User: Which surface of the target, a DUF4404 domain-containing protein from Chloroflexota, does this minibinder cover?

Target: MEKNELHDLLNQLHQEIKKTKEVDDKGLALLRDLEADIAALLDRSDETFEPVKSSVFKNMSDTIVHFEVTHPTLTDQVTKISDILSGAGI

Starting binder: MSRARFARFVLKAQVEAHDLAGLSRREAEAEFERFIERLRREYGDFTEAHAEKLRRVFRKAYDSYRRALQ

Predicted structure:
């Protein structure tokens, strides 16, 4: 189980969001929604068996599309997290 | 194929699995193959290895969402 790796990546993404500068209003809204998703993921109990909400994956996709040219470190971190959550192992 | 572009395909496969979880596995897989064929047409660097990875993501996610419905 890669739970410690996911937790570390989520904290790293959290820090990247905080230091992200020169972002338009749409980008700020995306980061706010993404940060809420991160907080929920970090707060999940080991005992929950519910699947990750599909909106989390949609929000991650929208974030990559919006930021991939201007903020490659942010999008790389989102990509790594998406790999773990999806089980894709790129 | 860039990592970011392929990550977007992976994320869309997750969303597709949620959207198709109301269908039988056979029907859901048939609909997902249409998505795969679109990617094949649109992206010259899309390989069969990419397609198989997306199918694995889709199947795992479909089973998870399907189980939550039951």
């Amino acid at each position: 189980m890669e739970k410690n790796e996911l937790h570390d990546l989520l904290n790293q993404l959290h820090q990247e969001i905080k230091k992200t500068k020169e972002v338009d209003d749409k980008g700020l809204a995306l980061l706010r929604d993404l940060e809420a998703d991160i907080a929920a993921l970090l707060d999940r109990s080991d005992e929950t068996f519910e699947p990750v909400k599909s909106s989390v994956f949609k929000n991650m996709s929208d974030t990559i599309v919006h930021f991939e040219v201007t903020h490659p470190t942010l999008t790389d971190q989102v990509t790594k997290i998406s790999d773990i959550l999806s089980g894709a192992g790129i | 194929m860039s990592r970011a572009r392929f990550a977007r395909f992976v994320l869309k496969a997750q969303v597709e699995a949620h959207d198709l979880a109301g269908l039988s596995r056979r029907e859901a897989e048939a609909e997902f193959e249409r998505f795969i064929e679109r990617l094949r047409r649109e992206y010259g660097d899309f390989t069969e290895a990419h397609a198989e990875k997306l199918r694995r993501v889709f199947r795992k996610a479909y089973d998870s969402y399907r189980r939550a419905l039951q």

Reply: It covers a face formed by two helices near the target's C-terminus and their flanking loops. The binder's first helix lies against target Phe57, Ile64, Val65 and Thr79, with binder Arg3 forming a salt bridge to target Asp76. Its third helix reaches target Pro51 and Ala88 in the loops. All structures and binding effects here are model predictions, and experiments might show something different.

User: Taking that design as the parent, what does Arg8Tyr in the first helix do?

Reply: The mutant is predicted to bind worse. Arg8 rests against target Ile64 and Val65, and with tyrosine the binder has no reliable placement. A rigid ring may fit there less easily than a flexible chain.

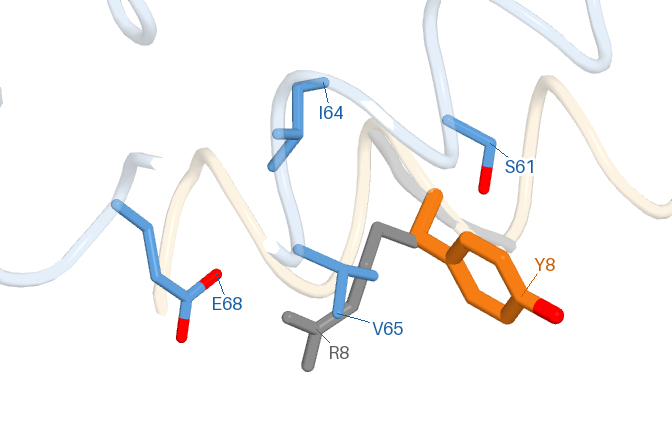
Arg8Tyr is overlaid on the parent's pose near target Ile64 and Val65, with the old side chain gray, the new one orange and target residues blue. Each close-up shows one of several predicted models, with close polar atoms joined by dashes; some don't hold up in repeat predictions, and the text doesn't count them.

User: What about Phe6Met with Gln14Arg?

Reply: The pair is predicted to be tolerated, with little change, so the parent stays. Neither residue at position 6 holds a steady contact. Arg14 keeps glutamine's contact with target Phe57 and trades Ser86 for a hydrogen bond to the Ile90 backbone. Binder Lys60 gains target Gly89, while binder Val10 and Val57 lose Ala88, so gains and losses may cancel.

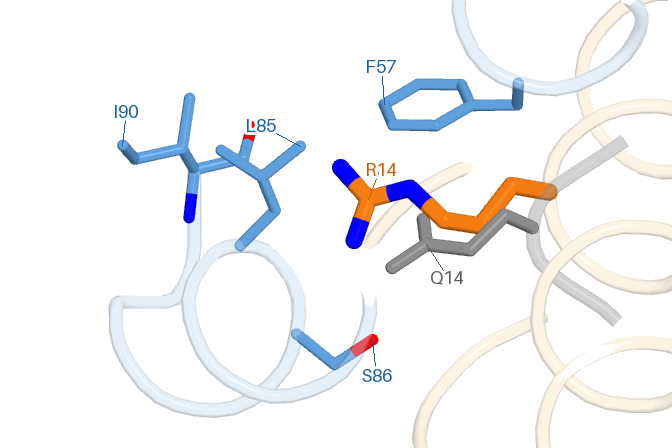
Gln14Arg is shown with target Phe57, Leu85, Ser86 and Ile90.

User: And Ala7Lys with Val15Ile?

Reply: The calculation disfavors this mutant. In the parent, Ala7 touches target Thr79 and Val15 touches target Lys58, but the mutant finds no convincing pose. Both side chains grow, so either could crowd the interface.

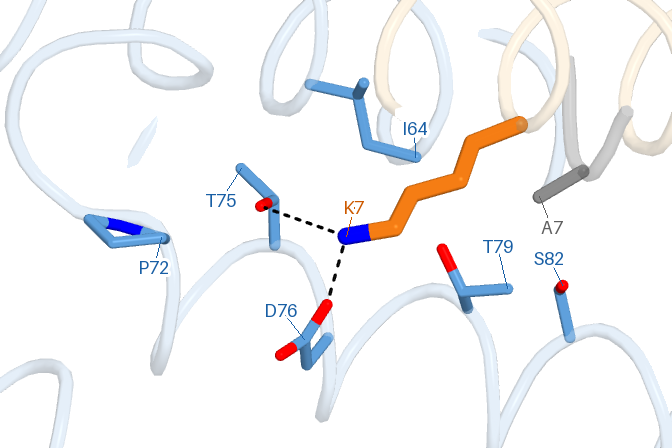
Ala7Lys is shown near target Ile64, Asp76, Thr79 and Ser82.

User: How does Ala7Phe fare alone?

Reply: It is computed to be unfavorable. A bulky ring replaces the methyl group against target Thr79, and the binding mode becomes uncertain. This suggests little spare room at position 7.

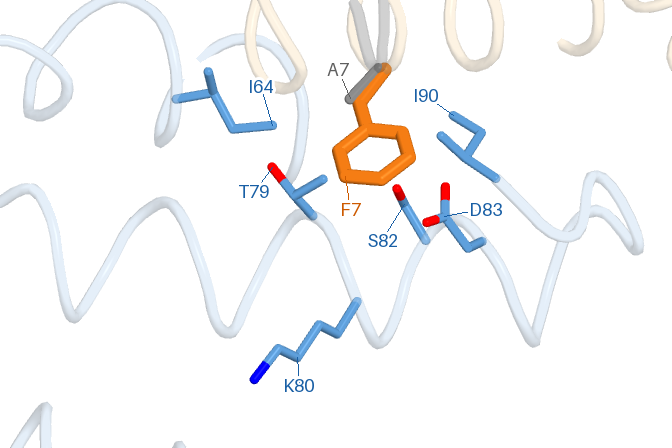
Ala7Phe is overlaid on the parent's pose near target Ile64, Thr79 and Ser82.

User: What happens with Arg34Ala in the second helix and Ala49Glu in the third?

Reply: This mutant is expected to be a much stronger binder and becomes the parent. Neither position steadily touches the target before or after, and the one addition, binder Tyr65 against target Ser54, hardly explains so large a gain. Both mutations make the binder less positive, which might suit its fold or its partner, but their contributions cannot be separated.

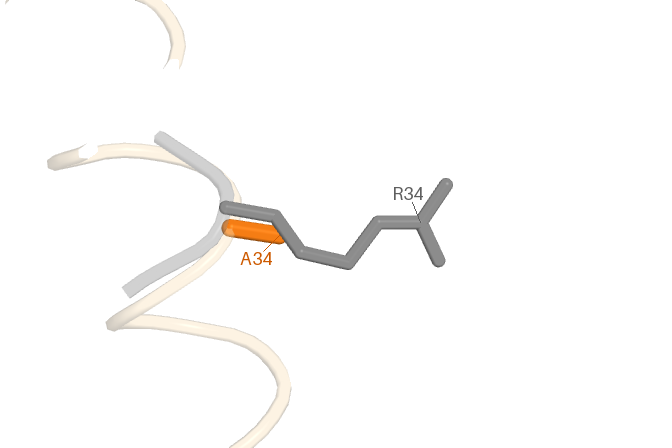
Arg34Ala is shown, with no target residue close enough to be drawn.

User: What does Leu11Phe do in the first helix?

Reply: It is predicted to be advantageous and is carried forward. Leucine contacts target Phe57, Met60, Ser61 and Ser82, whereas phenylalanine lies against Ser54, Phe57 and Lys58. The ring plausibly suits the aromatic Phe57 and the hydrocarbon stretch of Lys58.

The pose shifts too. Binder Ala4 moves from target Glu68 to Val65, and binder Ala7 from Thr79 to Ser61. Binder Arg8 loses Ile64, while binder Arg56 gains a hydrogen bond to the Ala88 backbone. The benefit may come from this whole rearrangement.

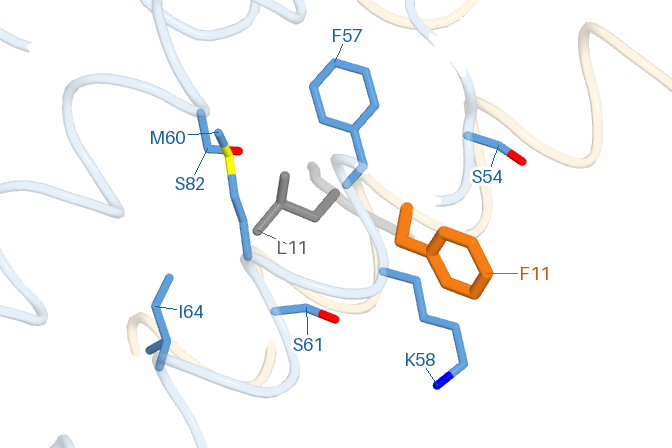
Leu11Phe is shown with target Ser54, Phe57, Lys58, Met60 and Ser61.

User: And Gln14Phe, one turn along?

Reply: That is predicted to be severely damaging. Gln14 lies against target Phe57, and the mutant has no dependable pose. Since arginine is tolerated in the earlier pair, this site may prefer a flexible side chain with a polar tip.

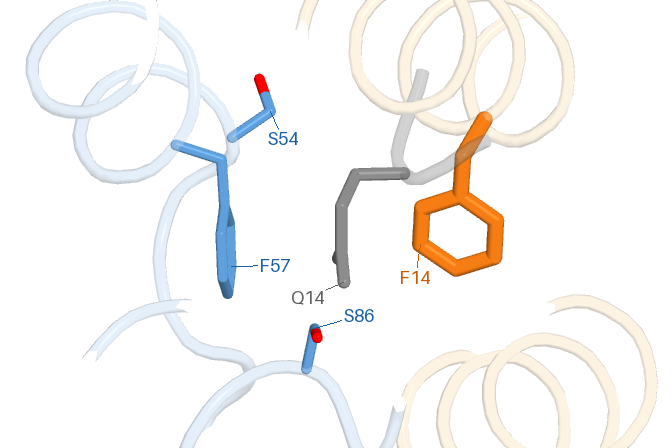
Gln14Phe is overlaid on the parent's pose beside target Ser54, Phe57 and Ser86.

User: How about Phe6Leu together with Ser64Lys?

Reply: The pair is strongly disfavored by the calculation. In the parent, Phe6 only grazes target Ala88 and Ser64 sits against target Pro51, while the mutant cannot be placed with confidence. Lysine might crowd the proline, or leucine might support the binder's fold less well, and either could be responsible.

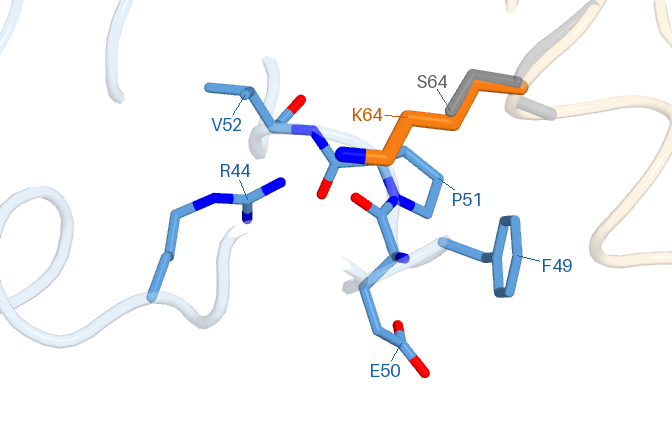
Ser64Lys is overlaid on the parent's pose near target Phe49, Glu50 and Pro51.

User: What is the effect of Arg56Ile in the third helix?

Reply: It is computed to be about neutral, and the parent keeps arginine. Arg56 hydrogen-bonds to the backbone of target Ala88 and leans on Ile90. Isoleucine cannot make that side-chain bond and merely brushes Ser86, Gly87 and Ile90, so the bond appears dispensable.

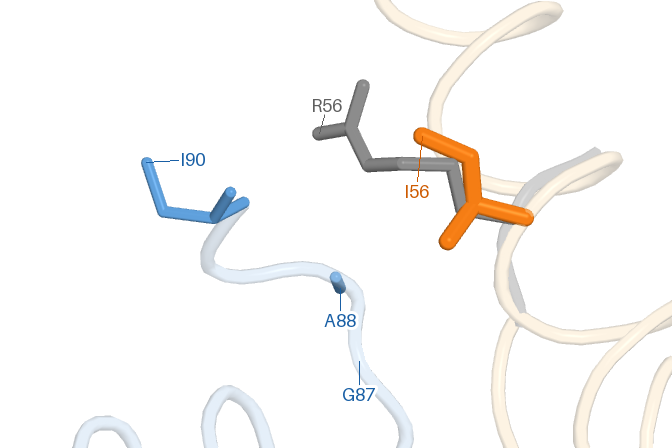
Arg56Ile is shown with target Gly87, Ala88 and Ile90.

User: What does Ala7Val do in this parent?

Reply: The mutant is predicted to bind far worse. Alanine touches target Ser61, while valine also reaches Met60, Ile64 and Ser82, and binder Ala68 loses target Pro51. The branched side chain may wedge the partners apart despite its extra contacts. Every larger residue tried here is consistent with a tight space.

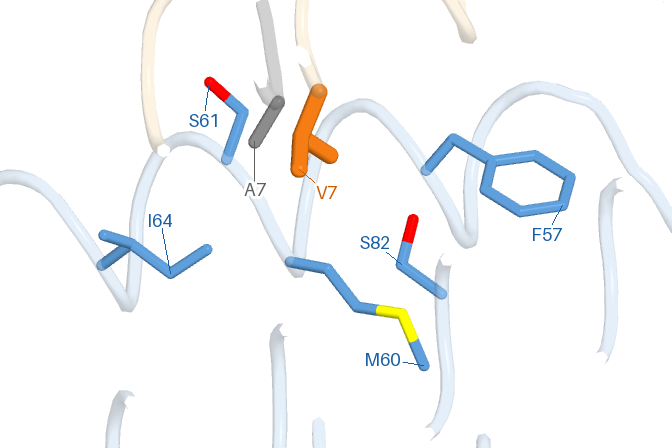
Ala7Val is shown among target Phe57, Met60, Ser61, Ile64 and Ser82.

User: And Val10Ile, on the same helix?

Reply: The calculation favors it, making this mutant the parent. Valine only skims target Phe57, Ser82 and Ser86, whereas isoleucine settles against Phe57. Its extra carbon probably closes a small gap beside the ring.

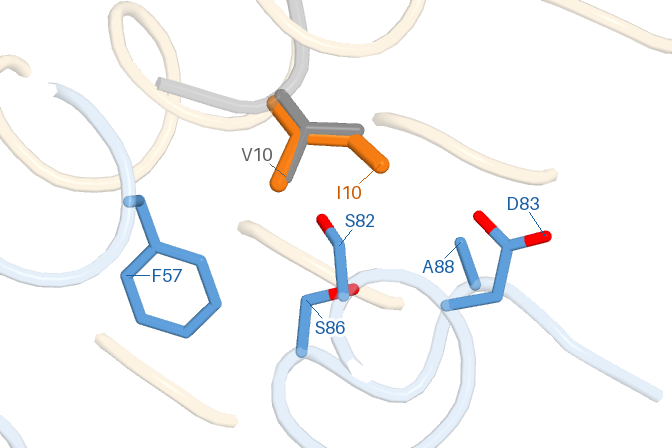
Val10Ile is shown with target Phe57, Ser82 and Ser86.

User: What about Arg3Ile, near the binder's N-terminus?

Reply: A much weaker binder is expected. Arg3 forms a salt bridge with target Asp76, hydrogen-bonds to Thr75 and rests on Thr79. Isoleucine offers neither the charge nor the hydrogen-bond donors, and no well-defined pose emerges. Arginine probably anchors this end of the helix.

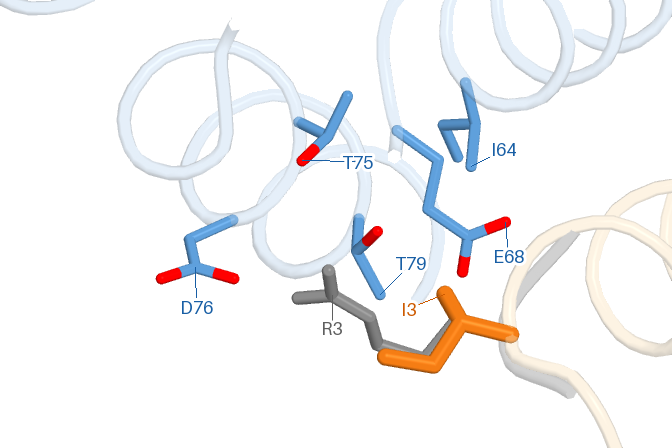
Arg3Ile is overlaid on the parent's pose near target Thr75, Asp76 and Thr79.

User: How do Phe11Tyr and Tyr65Ser fare together?

Reply: They are computed to be unfavorable. Tyr11 retains the contacts with target Ser54, Phe57 and Lys58, but Ser65 loses tyrosine's hold on target Pro51. Binder Arg8 also comes close to the like-charged target Lys58. Lost packing and repulsion are plausible causes, though the added hydroxyl at position 11 could also contribute.

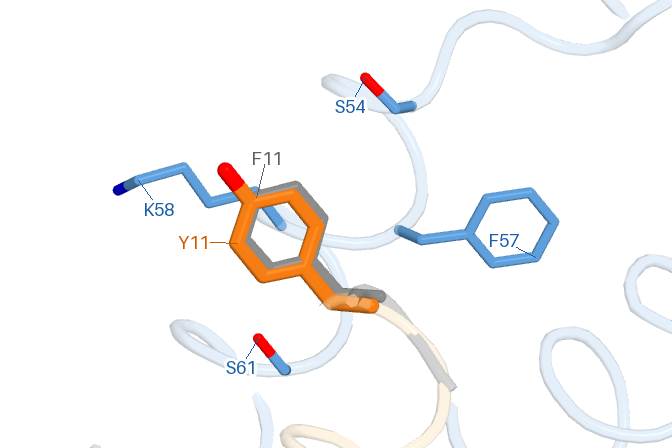
Phe11Tyr is shown with target Ser54, Phe57, Lys58 and Ser61.

User: What does Phe11Leu do, restoring the original residue?

Reply: It is predicted to bind much worse. Without the ring against target Ser54, Phe57 and Lys58, the binder has no trustworthy pose. Leucine does allow one in the starting design, so the present parent, which also carries Ile10, may depend more on phenylalanine.

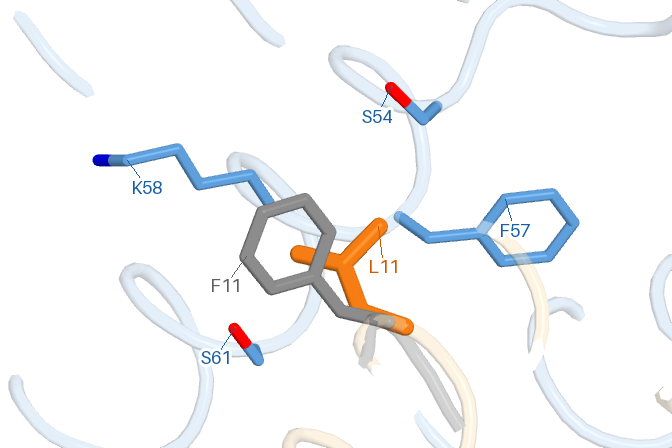
Phe11Leu is overlaid on the parent's pose near target Ser54, Phe57 and Lys58.

User: And Ser64Phe in the third helix?

Reply: This mutation is computed to be highly unfavorable. Both serine and phenylalanine touch target Pro51, so the contacts do not explain the drop. Together with the earlier pair containing lysine, it hints that bulk is unwelcome beside this loop.

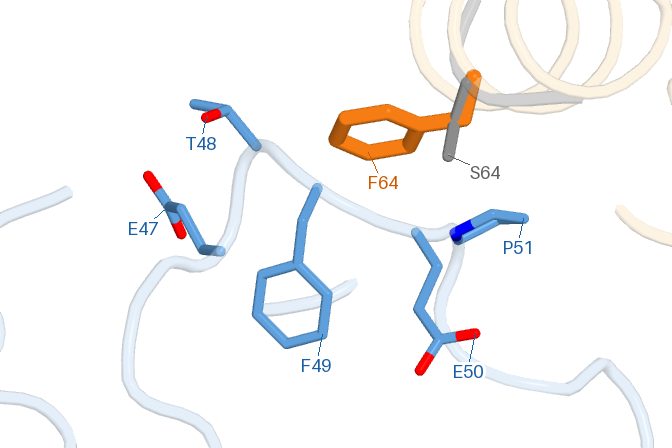
Ser64Phe is shown near target Phe49, Glu50 and Pro51.

User: What happens with Lys53His, also in the third helix?

Reply: The calculation heavily disfavors it. Lys53 makes only glancing contact with target Ala88, yet the mutant has no clear placement. So light a contact explains little, though losing lysine's charge or its tendency to form a helix could matter.

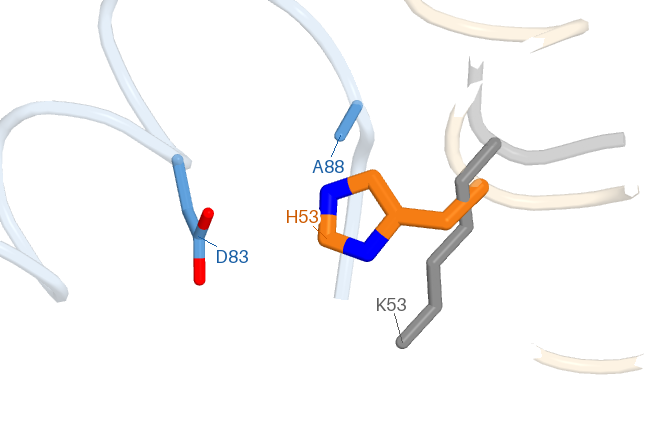
Lys53His is shown with target Asp83 and Ala88.

User: Which design is best overall, and what does this target want from a binder?

Reply: The best carries Val10Ile, Leu11Phe, Arg34Ala and Ala49Glu, and is predicted to bind far better than the starting design, with a confidently modelled interface.

Final binder: MSRARFARFIFKAQVEAHDLAGLSRREAEAEFEAFIERLRREYGDFTEEHAEKLRRVFRKAYDSYRRALQ

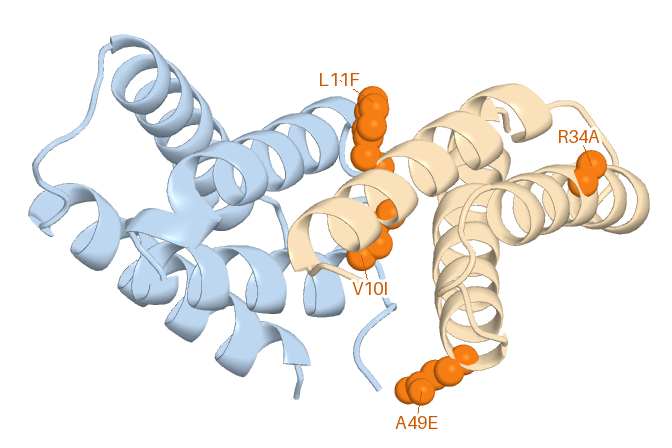
The final complex has the target in pale blue, the binder in pale orange and the side chains that differ from the start as orange spheres.

The predictions favor a hydrophobic center around target Phe57, with isoleucine at binder position 10 and phenylalanine at 11, flanked by a flexible polar residue such as Gln14. They favor a positive hydrogen-bond donor at position 3, facing target Thr75 and Asp76, and a small alanine at 7, against Ser61.

On the binder's third helix, the favored arrangement has a small Ser64 alongside Tyr65 and Ala68 at target Pro51. Binder Val57 and Lys60 meet the target's C-terminal end, where Arg56 appears replaceable. Away from the interface, Ala34 and Glu49 are favored as a pair.

The calculations argue against enlarging binder positions 7 or 64, placing aromatic rings at 8 or 14, returning to leucine at 11, or swapping Arg3 for isoleucine or Lys53 for histidine.